The binder covered a largely helical face of the copper chaperone CopZ from Eubacteriales, where acidic side chains lay beside lysines and a small hydrophobic patch. It was an antibody Fv, with its heavy chain (HC) and light chain (LC) each numbered sequentially. All structures and binding effects described here were computed, not measured.

Target sequence: MFGKNKDLKEITLEIEGMACPMCEAHMNDAIRKLYPEAKKVKSSHKKGITTFLNSDIPDEEKLSTIVEETGYELKSMTVK

Starting binder: VH: QVQLQQSGPELVRPGVSVKISCKGSGYDFDLSLDHWVKQSHAKSLEWIGVFLNFLDTTNYNQKFKGRATMTVDKSSSTAYMELARLTSEDSAIYYCARLILGSSGEGLQFYWGQGTSVTVSS VL: DIVLTQSPASLAVSLGQRATISCRASESLVRGSLNSLNWFQQKPGQPPKLLISAASTLASGVPARFIGSGSGTDFSLNIHPVEEDDTAMYFCQQTRSRLKTFGGGTKLEIK

Computed backbone of the complex, before any changes:
């Protein structure tokens, strides 16, 4: 029984170009596939953000690649 | 092991279509992007487009839009690129190049198939 | 279209020395905190292989003697020390725009 409490980090992605609720769902699905342990994954096309909790700091190049190829722009990644 | 196997060489006449396959193994197909690239006799590389497997969407180089059609069969982890109305200028080696977005802690992995030679002659 | 100009078109370098390959972009490749430039190696008779992503990030399994640097519009690939197996074509690629483009390539020979 070697459980570890990990402090979850709050990840905020500032994304330009999300236009609709379906874009939100696709973004959430991508995050969950990339980070299967991520929690509270949410995207808002009106606010232009995606937020989630993760045990590790995500790879910005990987996230930028996904966001760029979906037709959006990753403006920043903030970790708290 | 990630492996990409493309279909064999094509010798065709002008005006027909060719459809090239690229079968992958050793990774999660849904967490991948299928790029297609043309390499001409002068060794120059030209990007044709990309199919985003996790979203089923495409982005084409405008020069190829309307002639190139990218599709996938997820059940067999196979990507296809069909090029229509071939001319002698389409004679080249065509590569599939698969960008694999690994799980947390893995970087980008970009693999290329062995290439498919297409020769258009009358 | 973003044009990538590579120089030189070819070079010959003595075993164990330094090879430097330049890639200049017609516009900035900066997106967020990243420079959207990749380097590929293509040995004779083989498909290309990724060496460097995001201008300076070494791809898995690539030796540390390959060093990518630069930002904005000016980038370089340094190979030091050069080994016999490095005989290849080298291409830069930008992914800053939705239309991906490649440089014209640089042929490296070991003399």
């Amino acid at each position: 029984m070697f459980g570890k409490n990990k402090d979850l980090k709050e990840i905020t992605l500032e994304i330009e170009g999300m236009a609709c609720p379906m874009c939100e769902a696709h973004m959430n699905d991508a995050i969950r596939k990339l980070y299967p342990e991520a929690k509270k994954v949410k995207s808002s096309h009106k606010k232009g953000i995606t937020t989630f909790l993760n045990s590790d700091i995500p790879d910005e190049e990987k996230l930028s690649t996904i966001v760029e190829e979906t037709g959006y722009e990753l403006k920043s990644m903030t970790v708290k | 092991q990630v492996q990409l196997q493309q279909s064999g060489p094509e010798l065709v006449r002008p005006g027909v279509s060719v459809k090239i396959s690229c079968k992958g193994s050793g990774y999660d197909f849904d967490l991948s992007l299928d790029h297609w690239v043309k390499q001409s006799h002068a060794k120059s590389l030209e990007w044709i487009g990309v199919f985003l497997n996790f979203l089923d969407t495409t982005n084409y180089n405008q020069k190829f839009k309307g002639r190139a059609t990218m599709t996938v069969d997820k059940s067999s982890s196979t990507a296809y690129m069909e090029l229509a109305r071939l001319t002698s200028e389409d004679s080249a080696i065509y590569y599939c190049a698969r960008l694999i977005l690994g799980s947390s802690g893995e970087g980008l992995q970009f693999y290329w198939g062995q290439g498919t030679s297409v020769t258009v002659s009358s | 279209d973003i044009v990538l100009t590579q120089s030189p078109a070819s070079l010959a370098v003595s075993l164990g020395q330094r090879a430097t390959i330049s890639c200049r972009a017609s516009e900035s490749l900066v997106r967020g905190s990243l420079n959207s430039l990749n380097w590929f190696q293509q040995k004779p008779g083989q498909p290309p292989k990724l060496l460097i992503s995001a201008a300076s990030t070494l791809a898995s399994g690539v030796p540390a003697r390959f060093i990518g640097s630069g930002s904005g519009t000016d980038f370089s690939l340094n190979i030091h020390p050069v080994e016999e197996d490095d005989t290849a074509m080298y291409f830069c690629q930008q992914t800053r725009s939705r239309l991906k483009t490649f440089g014209g390539g640089t042929k490296l020979e070991i003399k």

Initially, HC Leu31, Phe54 and Leu101 covered the patch formed by target Ala30, Leu34 and Ile66. HC Asp30, LC Arg31 and LC Lys100 formed salt bridges with target Lys33, Glu68 and Glu69, respectively.

## Step 1: HC 33 and LC 34

With HC Leu33 to Gly and LC Leu34 to Tyr, the predicted interaction suffered. The tyrosine kept the contacts with target Glu60 and Glu61 and added a hydrogen bond to Ser64. Glycine, however, gave up the leucine's packing against target Glu69, which may have outweighed that gain.

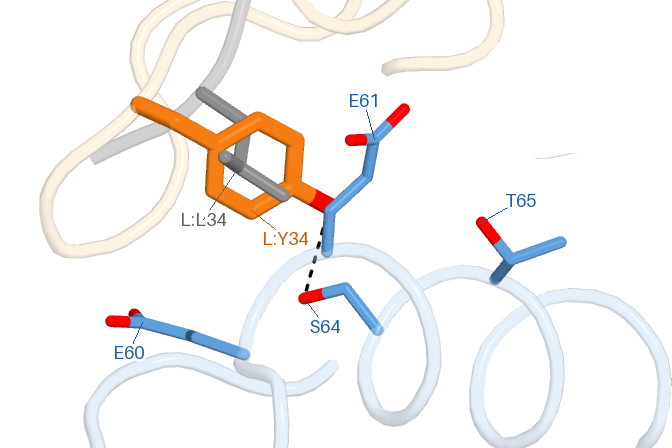
LC Leu34 to Tyr near target Glu60, Glu61 and Ser64, with the old side chain gray, the new one orange and target residues blue. In every panel, a dashed line is a polar contact in that particular model; the text goes by what most predictions agree on, which may be fewer bonds.

## Step 2: LC 31

Our model suggested that LC Arg31 to Tyr left recognition essentially unchanged. This CDR-L1 position traded its salt bridge with target Glu68 for broader packing and hydrogen bonds to the backbone of Glu68, Tyr72 and Leu74, apparently an even exchange. The arginine stayed.

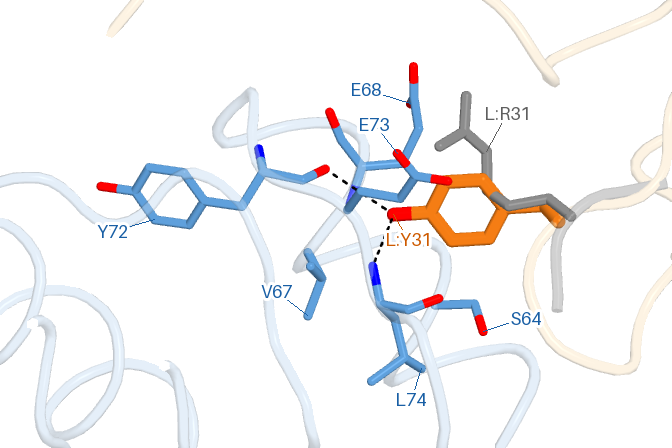
LC Arg31 to Tyr near target Glu68, Tyr72 and Leu74.

## Step 3: HC 103 and 108

When CDR-H3 carried HC Ser103 to Gly and Leu108 to Ile, predicted affinity rose, and both were kept. Each position retained its contact, a backbone hydrogen bond to target Lys62 and packing against Glu61, respectively. HC Leu101 gained a backbone bond to Lys62, so the loop may have settled more favorably.

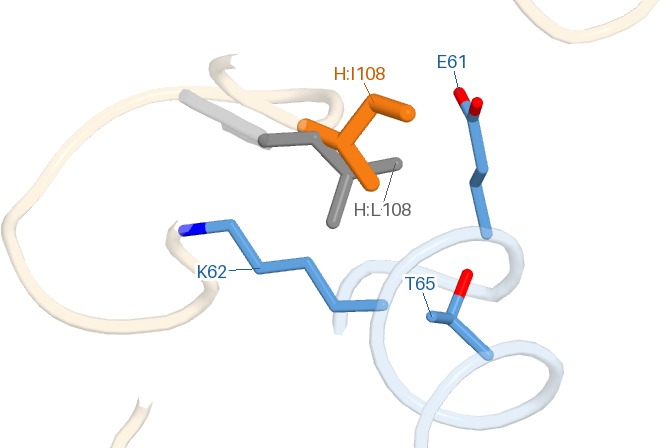
HC Leu108 to Ile near target Glu61, Lys62 and Thr65.

## Step 4: HC 30, 107 and 108, LC 100

For the variant with HC Asp30 to Ser, Gly107 to Ala and Ile108 to Leu, plus LC Lys100 to Arg, computed affinity fell below the running best. Serine lost the salt bridge to target Lys33 and alanine the backbone bond to Asp59, either a plausible cost. The other substitutions preserved their contacts.

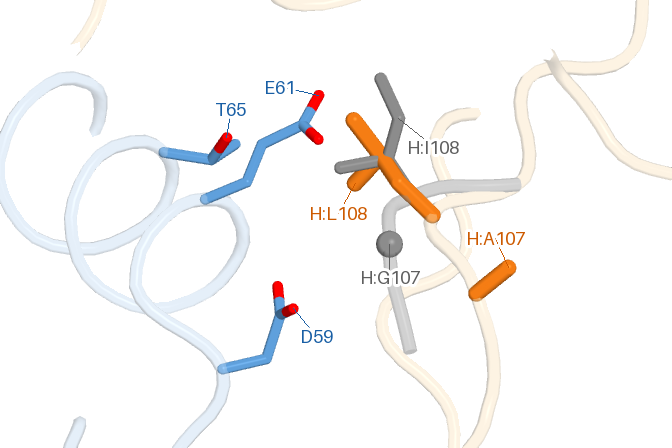
HC Ile108 to Leu and Gly107 to Ala near target Asp59 and Glu61.

## Step 5: HC 28, 31, 104 and 108

Together, HC Asp28 to Trp, Leu31 to Asp, Ser104 to Asp and Ile108 to Ser sharply reduced predicted binding. Asp31 paired with target Lys62 but abandoned Lys33 and Leu34, while HC Asp30 lost its salt bridge. Ser108 only grazed target Glu61, and neither Trp28 nor Asp104 made lasting contact. Replacing hydrophobic packing with polar groups probably contributed.

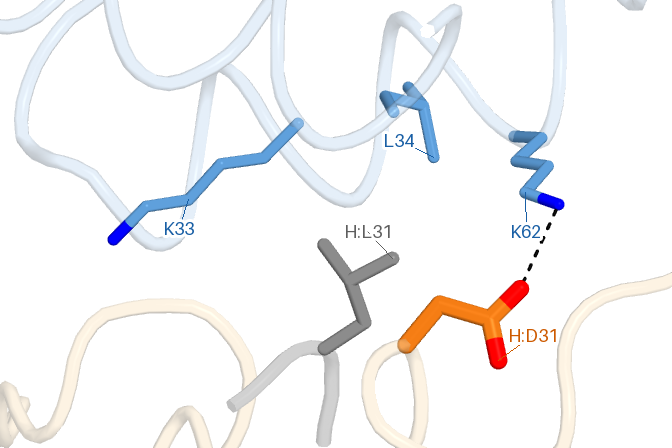
HC Leu31 to Asp near target Lys33, Leu34 and Lys62.

## Step 6: HC 31

With HC Leu31 to Trp alone, the modelled interaction suffered. Tryptophan still lay against target Lys33 and Leu34, but HC Asp30 lost Lys33, and HC Phe54 shifted from target Asp29 to Ile66. The large ring seemed to disturb its neighbors without reaching anything new.

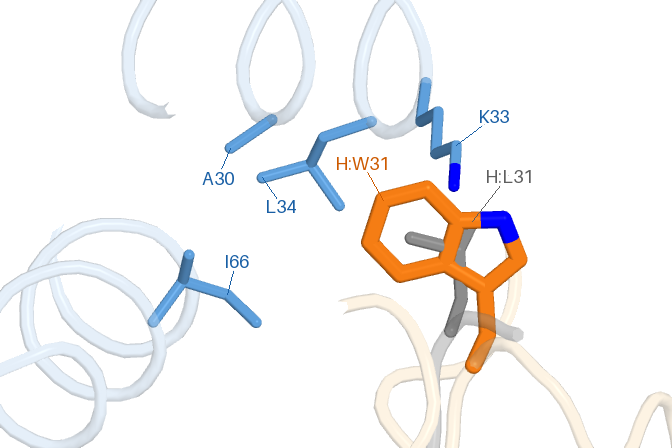
HC Leu31 to Trp near target Lys33 and Leu34.

## Step 7: LC 33 and 100

Our model suggested that LC Ser33 to Lys with Lys100 to Arg hindered recognition. The serine's hydrogen bond to target Glu60 gave way to glancing contact, despite the lysine's complementary charge. Arg100 kept the bridge to target Glu69, so the lost bond was the more visible cost, though neither substitution was isolated.

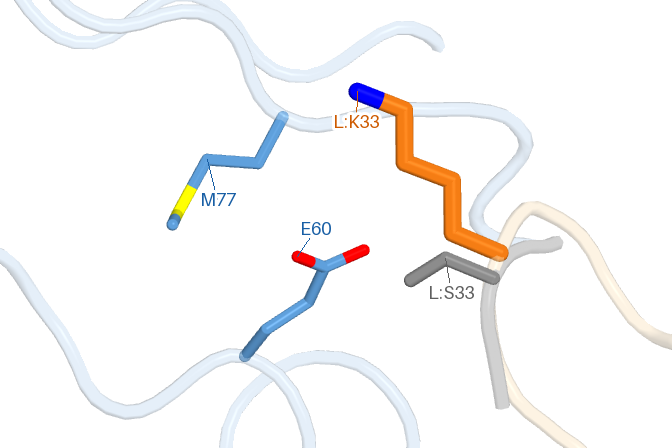
LC Ser33 to Lys near target Glu60 and Met77.

## Step 8: LC 32

When the binder carried LC Gly32 to Ser, expected affinity held about steady. Glycine had only brushed target Leu74 and Lys75, whereas serine hydrogen-bonded to Glu60. Such a bond may barely repay the water it displaces, and the substitution was not kept.

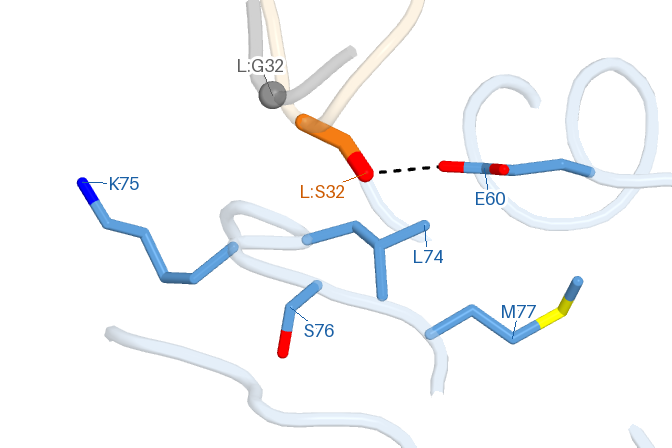
LC Gly32 to Ser near target Glu60, Leu74 and Lys75.

## Step 9: HC 55 and 57

For the CDR-H2 variant with HC Leu55 to Arg and Thr57 to Pro, predicted affinity decreased relative to the running best. Arginine kept the packing against target His26 and Thr70 but found no salt bridge, and proline lost a faint contact with Glu69. HC Asp30 also lost target Lys33, suggesting a disturbance beyond this loop.

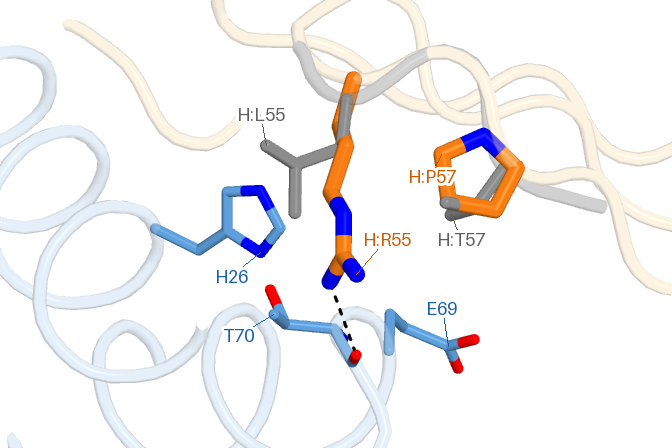
HC Leu55 to Arg and Thr57 to Pro near target His26, Glu69 and Thr70.

## Step 10: LC 57

In this binder, LC Thr57 to Arg boosted predicted binding and was carried forward. The CDR-L2 threonine had scarcely reached target Glu61, whereas arginine formed salt bridges with both Asp59 and Glu61. A long, positive side chain evidently suited this acidic pair, even though LC Ala54 lost its packing against Glu61.

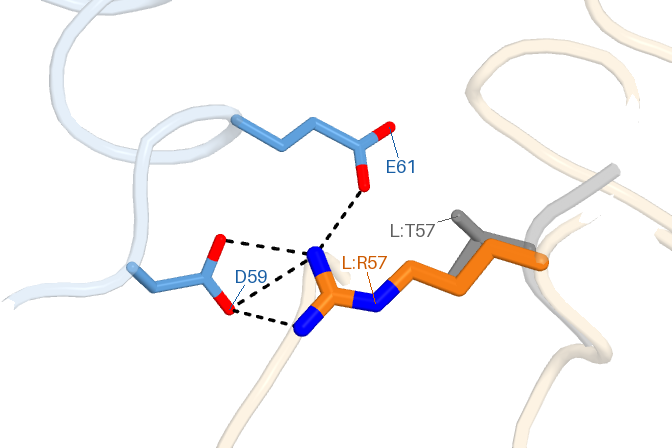
LC Thr57 to Arg near target Asp59 and Glu61.

## Step 11: HC 105

With HC Gly105 to Leu, the computed interaction was essentially unaffected. The backbone hydrogen bond to target Lys62 survived, and the added side chain found nothing to rest against, which probably explained the indifference. Glycine stayed.

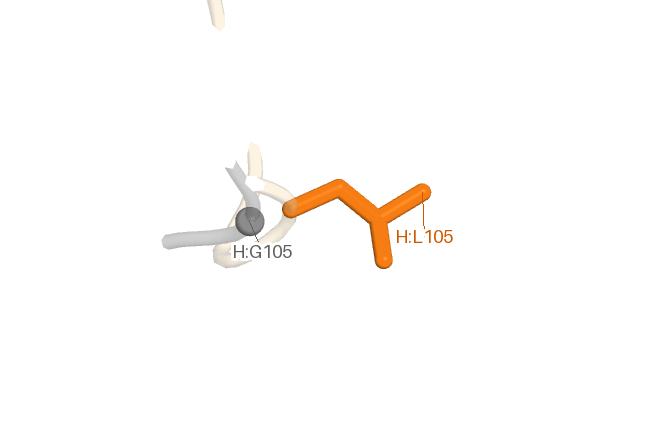
HC Gly105 to Leu, with no target residue close enough to be drawn.

## Step 12: HC 33 and 101, LC 32 and 34

Our model suggested that HC Leu33 to Tyr and Leu101 to Ile, with LC Gly32 to Tyr and Leu34 to Thr, hindered recognition. Both tyrosines gained contacts, the HC one with target Ile66 and the LC one along Leu74 to Met77. However, Ile101 lost target Leu34 and Lys62, and Thr34 lost Glu60 and Glu61. The β-branched replacements may have lacked the leucines' reach.

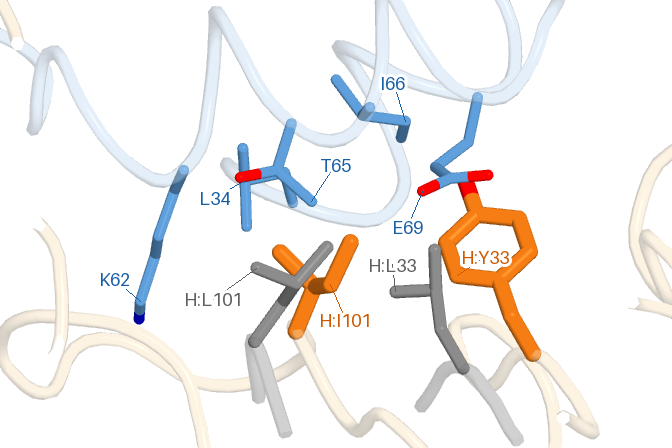
HC Leu101 to Ile and Leu33 to Tyr near target Leu34, Lys62, Ile66 and Glu69.

## Step 13: HC 105 and LC 31

When the binder carried HC Gly105 to Glu and LC Arg31 to His, predicted affinity held roughly steady. Glu105 kept the backbone bond to target Lys62. Histidine replaced salt bridges to target Glu68 and Glu73 with hydrogen bonds to Glu68 and the Leu74 backbone, apparently another even exchange. Neither was kept.

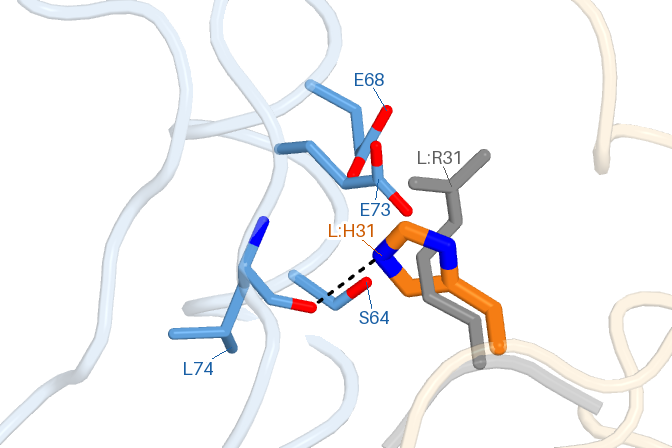
LC Arg31 to His near target Glu68, Glu73 and Leu74.

## Step 14: HC 31, 100 and 106, LC 32

For the variant with HC Leu31 to Ala, Ile100 to Pro and Glu106 to Ser, plus LC Gly32 to Thr, computed affinity increased, making it the running best. Ser106 hydrogen-bonded to target Asp59, where glutamate had placed a like charge. Thr32, reaching further than glycine, bonded to the target Leu74 backbone and rested against Lys75.

Ala31 and Pro100 touched the target only lightly, while HC Phe54 gained target Leu34, perhaps using the room alanine left. The salt bridge between HC Asp30 and target Lys33 disappeared, so it was dispensable here. No single substitution could be credited.

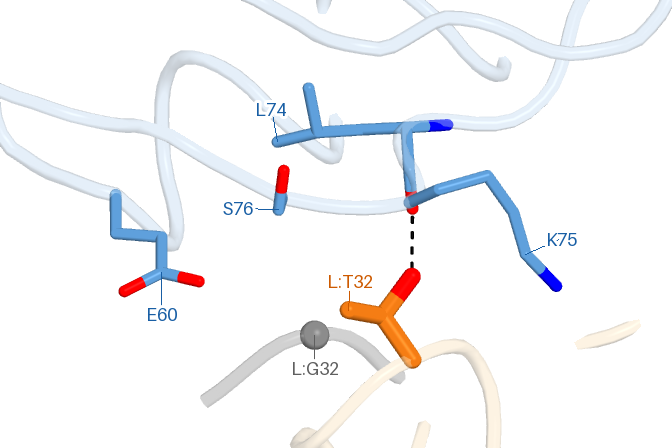
LC Gly32 to Thr near target Leu74 and Lys75.

## Step 15: LC 33

In this binder, LC Ser33 to Arg did not appreciably alter predicted binding. A by now marginal contact with target Glu60 became a salt bridge, but the contacts did not explain why this brought no gain. Serine stayed.

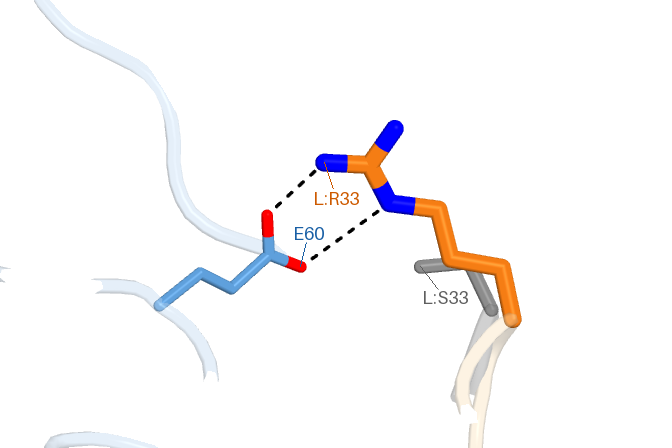
LC Ser33 to Arg near target Glu60.

## What the predictions favored

The best design came from step 14 and retained the substitutions of steps 3 and 10. It was predicted to bind far better than the start, with a confidently modelled interface.

Final binder: VH: QVQLQQSGPELVRPGVSVKISCKGSGYDFDASLDHWVKQSHAKSLEWIGVFLNFLDTTNYNQKFKGRATMTVDKSSSTAYMELARLTSEDSAIYYCARLPLGGSGSGIQFYWGQGTSVTVSS VL: DIVLTQSPASLAVSLGQRATISCRASESLVRTSLNSLNWFQQKPGQPPKLLISAASRLASGVPARFIGSGSGTDFSLNIHPVEEDDTAMYFCQQTRSRLKTFGGGTKLEIK

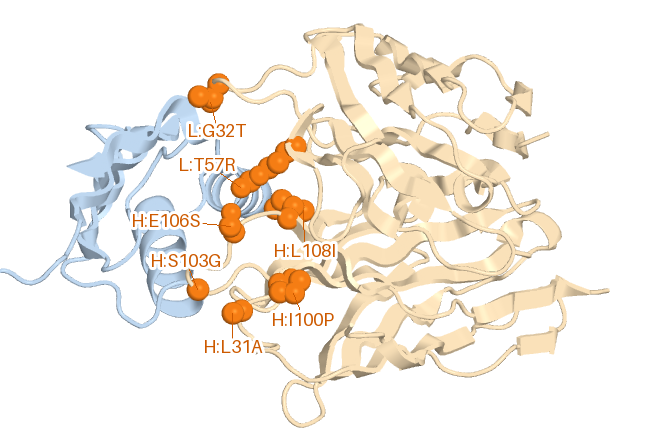
The final complex, with the target pale blue, the binder pale orange and side chains that differ from the start as orange spheres.

The predictions favored hydrophobic side chains at HC Phe54, Leu55 and Leu101 over target Ala30, Leu34, Thr65, Ile66 and Thr70, with HC Leu33 against Glu69 and Ile108 against Glu61. Small CDR-H3 residues supplied hydrogen bonds to target Asp56, Asp59 and Lys62.

The acidic surface favored well-placed positive charge, most clearly LC Arg57 between target Asp59 and Glu61. LC Lys100 paired with target Glu69, while LC 31 could meet Glu68 with arginine, tyrosine or histidine. Added contacts at Glu60 brought no predicted gain on their own.

The clearest thing to avoid was tryptophan at HC 31. On the weaker evidence of combined substitutions, the predictions also discouraged aspartate there, arginine at HC 55, and giving up the packing of HC Leu33, Leu101, Ile108 or LC Leu34.